The starting design is an 81-residue minibinder modelled against SycN, a type III secretion chaperone from Comamonas.

Target sequence, possibly a single domain of the protein: MSMEQALADLGHRIGIAALAPGPNDSLQLRFASGAALGVARQGEQVVVHLSEPVAAHEATVLLLRAMKRAALPEAGAAAIQPGLFSADGQDWLVLALRLAEQGLGARELEQAMQGLQTLLQRLRSD

Starting design: MPEKDLILKGKDDKVVGKIIVFDLNDKNIEKNIDKARKELKELQKKTGKDYIIAPLLRIDNGKKKVYIYIIPKKDLSLFIN

All structures here are computed, and every change in binding is a model's forecast, not an observation.

The binder's second helix lies against target T60 and L64, while binder R37 forms a salt bridge with target D91. Its second strand pairs with the target backbone at L84 and continues past target L63, M67 and A71. Near its C-terminus, the binder reaches target Q42, F85 and A96 through R98.

Each design edits the binder and is compared with the incumbent, the best design so far.

## Design 1: P55I

What happens when P55I replaces a proline in the binder's second strand?

Prediction: The edit is expected to hurt. P55 rests on target L63 and M67, and its backbone hydrogen-bonds to target Q81. Isoleucine keeps the nonpolar contacts but, having a backbone NH, pairs with target P82 instead. Binder I52 slips off target G83 and L84, and binder S77 loses its bond to target Q42. Proline may hold the strand in a shape that suits the wider interface.

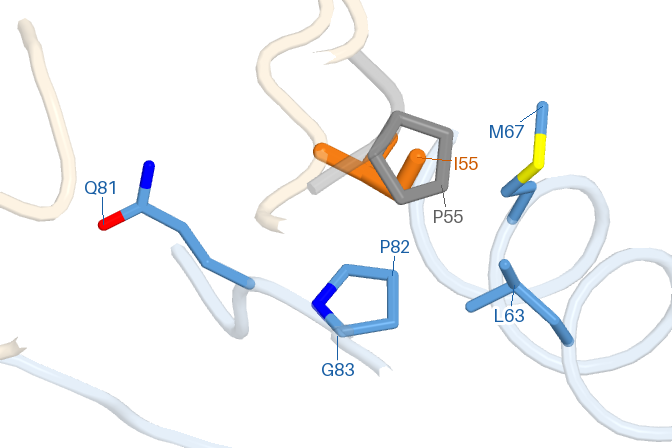
P55I beside target L63, M67, Q81, P82 and G83, with the old side chain gray, the new one orange and target residues blue. Each close-up shows one of several predicted models, with close polar atoms joined by dashes; some don't hold up in repeat predictions, and the text doesn't count them.

## Design 2: V66A

How does V66A, which shortens a side chain in the third strand, affect binding?

Prediction: The modelled interaction stays about the same. Valine touches target M67, whereas alanine has no lasting contact, and binder I52 also leaves target L84. Valine's contribution seems small, so the incumbent stands.

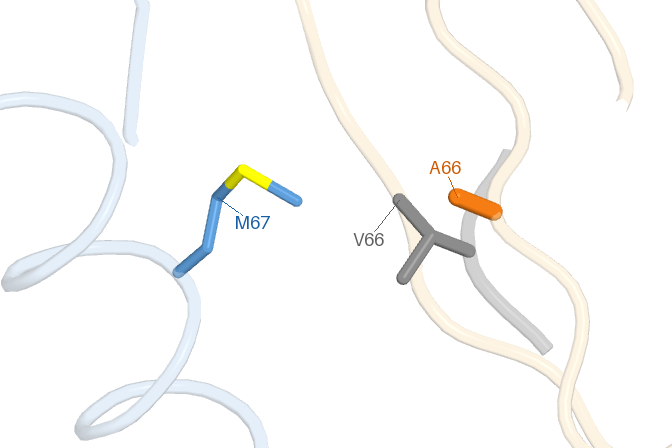
V66A with target M67.

## Design 3: L76E

What follows when L76E puts a charge in the third helix?

Prediction: The effect is roughly neutral. Leucine only grazes target Q81, V94 and A96. Glutamate sits against target Q28, with a backbone hydrogen bond to target H49. Binder L78 and F79 find new contacts while binder I52 and V66 lose some, so gains and losses may cancel. The edit is not kept.

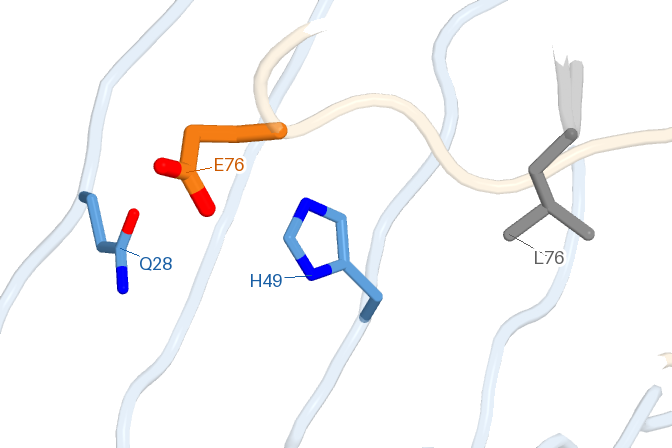
L76E with target Q28 and H49, the old binder laid onto the new pose.

## Design 4: L56P

What does L56P do to the second strand?

Prediction: The modelled interface deteriorates. Either residue merely brushes target Q81, but with proline, binder I52 loses touch with target G83 and L84. Proline restricts the backbone and removes a hydrogen-bond donor, which plausibly distorts the strand.

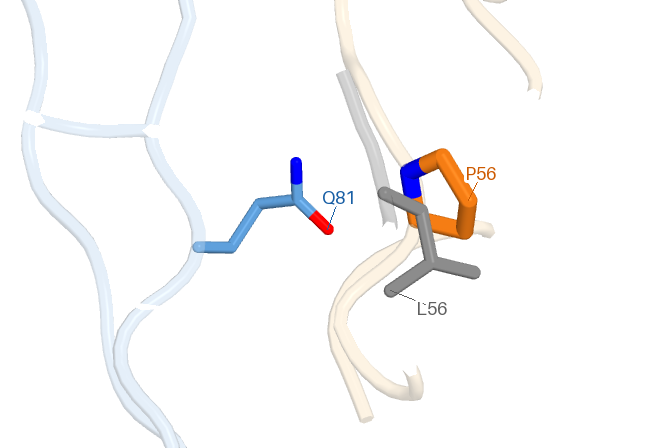
L56P with target Q81.

## Design 5: I52T and K73E

How does the binder fare with I52T in the second strand and K73E in the third helix?

Prediction: The pair is expected to hurt a great deal. I52 covers target G83, L84 and F85, and the smaller, more polar threonine gives up L84. K73 lies against target F85, which the shorter glutamate hardly reaches. Poorer cover of this nonpolar patch is a likely cause, though neither edit can be singled out.

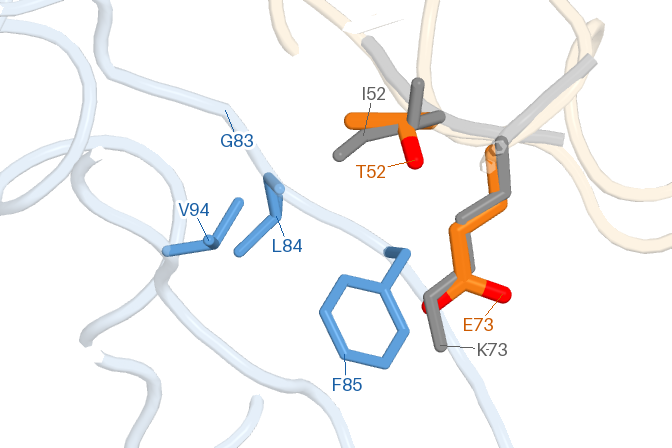
I52T and K73E with target G83, L84, F85 and V94.

## Design 6: I53D

What if I53D places an acid where the two proteins' strands pair?

Prediction: The edit is predicted to destabilize the complex severely. I53 meets target L84 through both packing and a backbone hydrogen bond. With aspartate, the model cannot place the binder reliably, so there are no new contacts to interpret. Aspartate favors strands poorly, and burying its charge beside a leucine is probably costly.

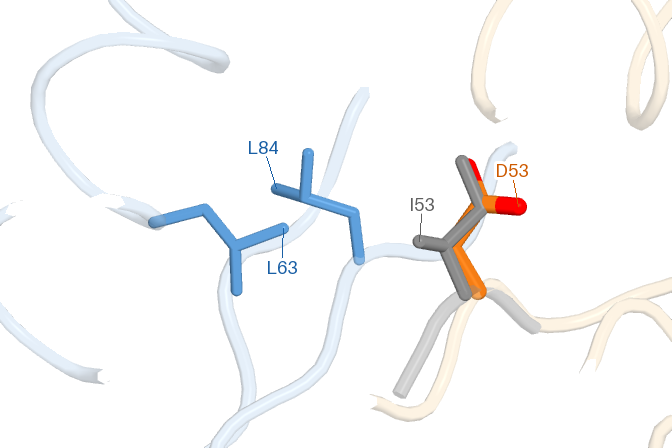
I53D with target L63 and L84.

## Design 7: Y51W and P55N

What comes of combining Y51W and P55N along the second strand?

Prediction: The modelled interaction gets much weaker. Tyrosine skims target F85, and tryptophan only skims target F85 and S86. Asparagine keeps target M67 and Q81 and pairs with the backbone of target P82, but leaves target L63. As with P55I, the P82 bond accompanies binder I52's departure from target G83 and L84. Losing proline may again matter, but tryptophan's share is unknown.

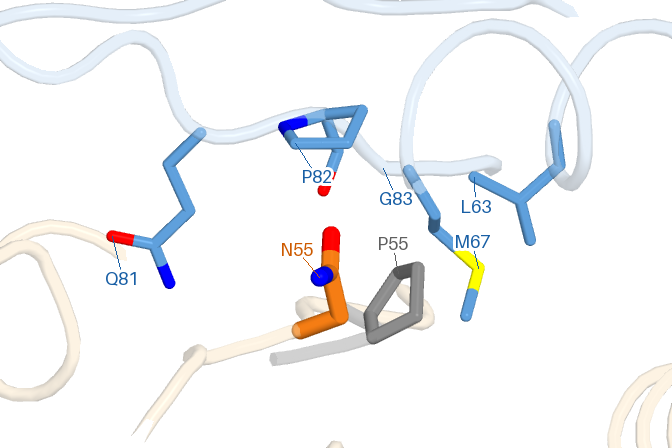
P55N with target L63, M67, Q81, P82 and G83.

## Design 8: I29A

Does I29A, which trims a side chain in the second helix, alter the interface?

Prediction: Little change is expected. Alanine touches target L64 just as isoleucine does, suggesting that a small nonpolar group is enough. The incumbent stays.

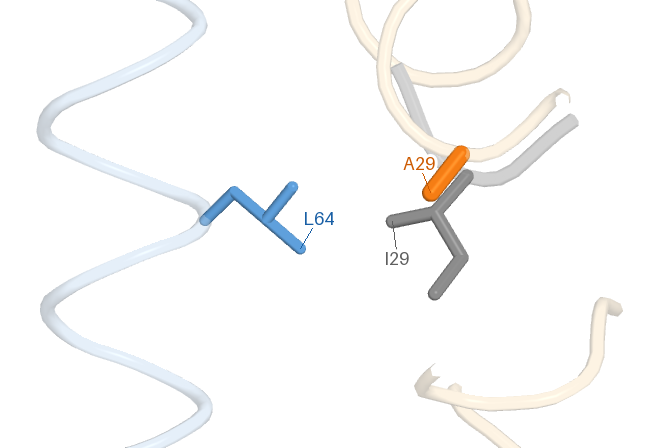
I29A with target L64.

## Design 9: I33S

One turn along that helix, what is the effect of I33S?

Prediction: The predicted effect is negative. Isoleucine nestles against target T60 and L64, while serine scarcely reaches T60. Binder E30 and D34 also lose target T60, and binder R37 loses its hydrogen bond to the backbone of target A56. The nonpolar bulk of I33 seems to seat the helix so that these neighbors can engage.

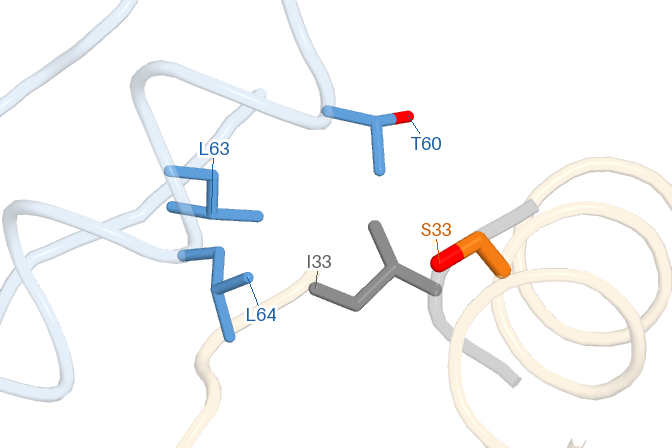
I33S with target T60, L63 and L64.

## Design 10: I53V and L57V

What do two valines in the second strand, I53V and L57V, bring?

Prediction: The modelled interface improves. V53 keeps the backbone bond to target L84 but loses isoleucine's packing there. L57 touches target A71, and V57 adds target M67. Valine suits strands and these nonpolar surroundings, although this design cannot apportion the credit. It becomes the incumbent, and both edits carry forward.

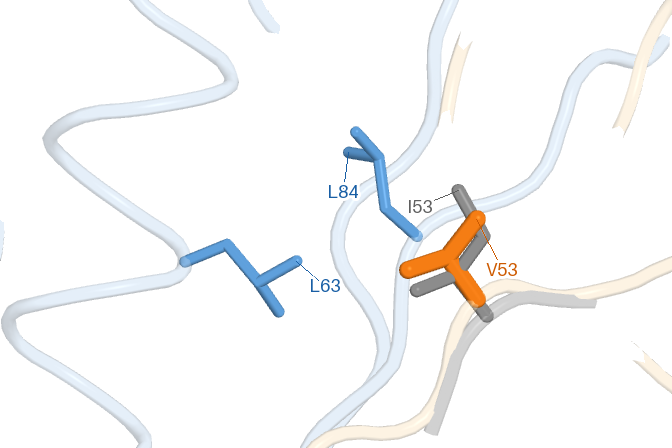
I53V with target L63 and L84.

## Design 11: D34E and F79S

How do D34E in the second helix and F79S in the third play out?

Prediction: Together they are expected to hurt. Glutamate keeps aspartate's packing and hydrogen bond with target T60, and position 79 stays at the fringe of target Q81. Elsewhere the second helix gains contacts, but binder V57 leaves target M67 and A71, and binder I80 leaves target L97. That shift may explain the loss, though either edit could cause it.

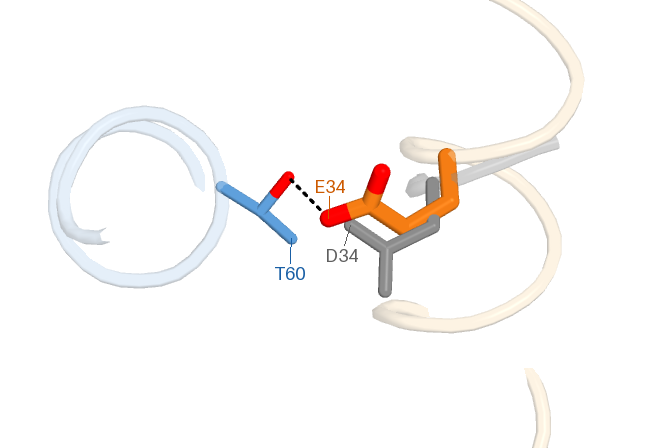
D34E with target T60.

## Design 12: N25T

What happens with N25T, in the loop before the second helix?

Prediction: The modelled interaction gets weaker. Neither residue holds a contact with the target. Again the second helix gains contacts as binder V57 leaves target M67 and A71, and binder V66 loses M67 too. Asparagine may support a loop shape that positions these parts.

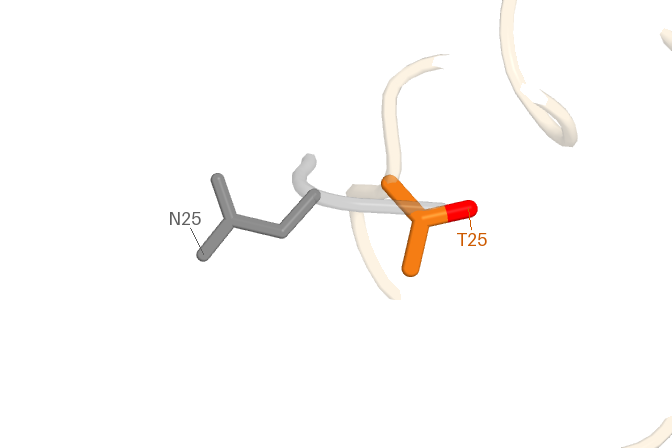
N25T, with no target residue close enough to draw.

## Design 13: F22E

Earlier in that loop, what does F22E do by swapping an aromatic ring for a charge?

Prediction: The edit is predicted to stabilize the complex. Neither side chain engages the target, but binder D26 now leans on target L64 and forms a salt bridge with target K68, while binder I33 gains target L63. The benefit appears indirect, perhaps from a resettled helix. This design is the new incumbent.

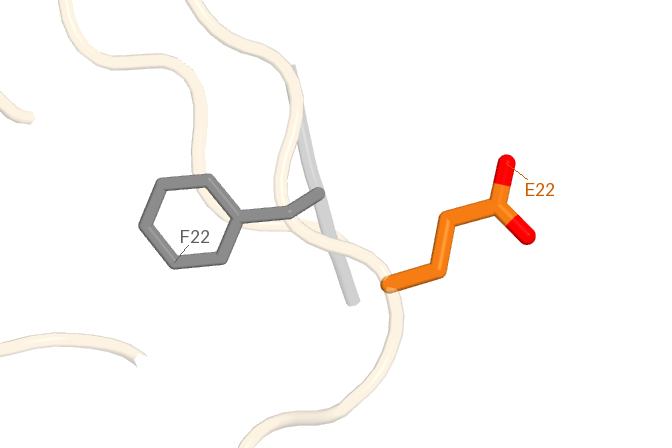
F22E, with no target residue near enough to show.

## Design 14: L78G

What if L78G removes a side chain from the third helix?

Prediction: The modelled interface holds about level. Leucine only brushes target Q42 and R98, so glycine has little to give up. Binder I52 loses target L84 and binder S77 loses its backbone bond to target R98, without evident cost. The incumbent remains.

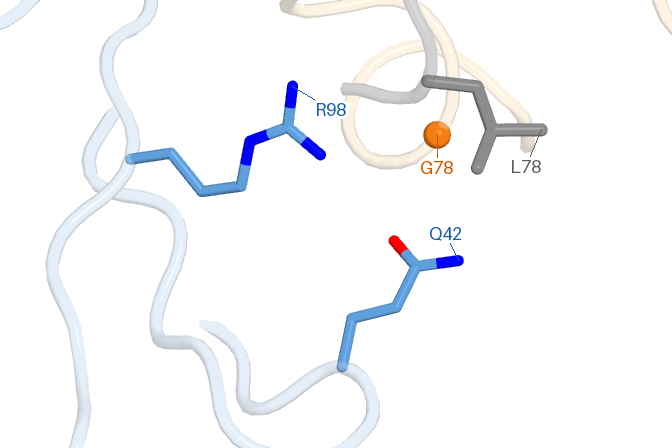
L78G with target Q42 and R98.

## Design 15: P2D

Does P2D, near the binder's N-terminus, make a difference?

Prediction: The effect is essentially neutral. Neither residue has a persistent target contact, and binder I80's loss of target A79 appears unimportant. The edit is dropped.

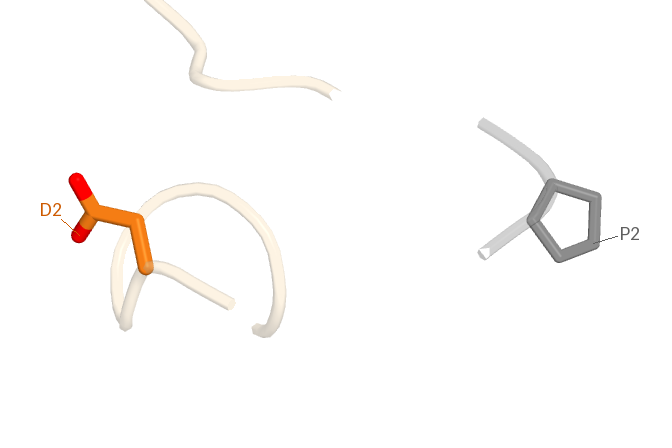
P2D, the old binder laid onto the new pose, with no target residue close enough to draw.

## Design 16: V53I

What happens when V53I restores the original isoleucine?

Prediction: Binding is expected to stay much the same. Both residues pair with the backbone of target L84, and a new bond from binder Q44 to the backbone of target S86 brings no clear gain. Valine stays. This result suggests that L57V supplied the improvement in design 10.

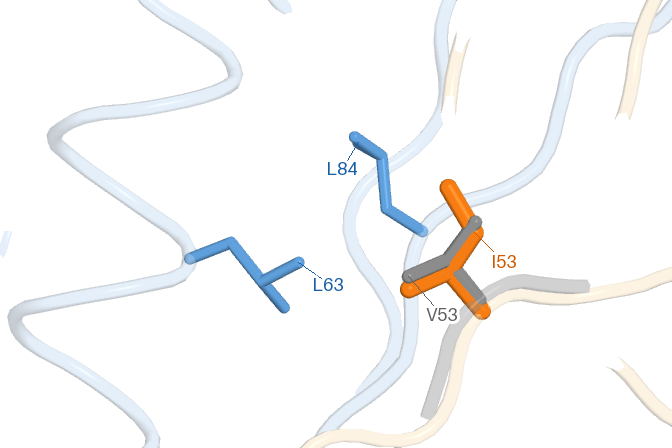
V53I with target L63 and L84.

## What the target wants

The best design is design 13, which carries F22E, I53V and L57V. It is predicted to bind far better than the start, with a confidently modelled interface.

Final sequence: MPEKDLILKGKDDKVVGKIIVEDLNDKNIEKNIDKARKELKELQKKTGKDYIVAPLVRIDNGKKKVYIYIIPKKDLSLFIN

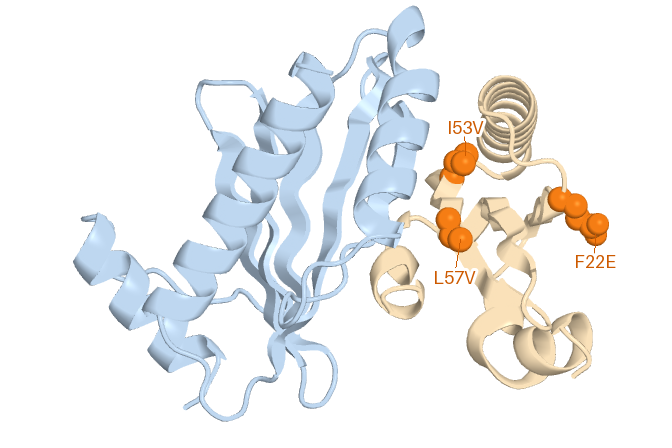
The whole final complex, with the target pale blue, the binder pale orange and side chains that differ from the start as orange spheres.

The predictions favor a binder strand paired with target L84, with valine or isoleucine at binder position 53, proline at 55 and probably valine at 57, beside target M67 and A71. They also favor keeping binder I52 and K73 over target F85, though these were only tested together.

On the binder's second helix, they favor nonpolar bulk at 33 against target T60, L63 and L64. The best model flanks it with salt bridges from binder D26 to target K68 and binder R37 to target D91, and sets binder I80 against target A96 through R98, although none of these residues was edited. In the binder's loop, E22 and N25 are preferred despite lacking target contacts. Binder positions 2, 29, 66, 76 and 78 tolerate the edits tried.

The predictions argue against an acid at 53, proline at 56, a small polar residue at 33, and trading P55 for an extra backbone hydrogen bond.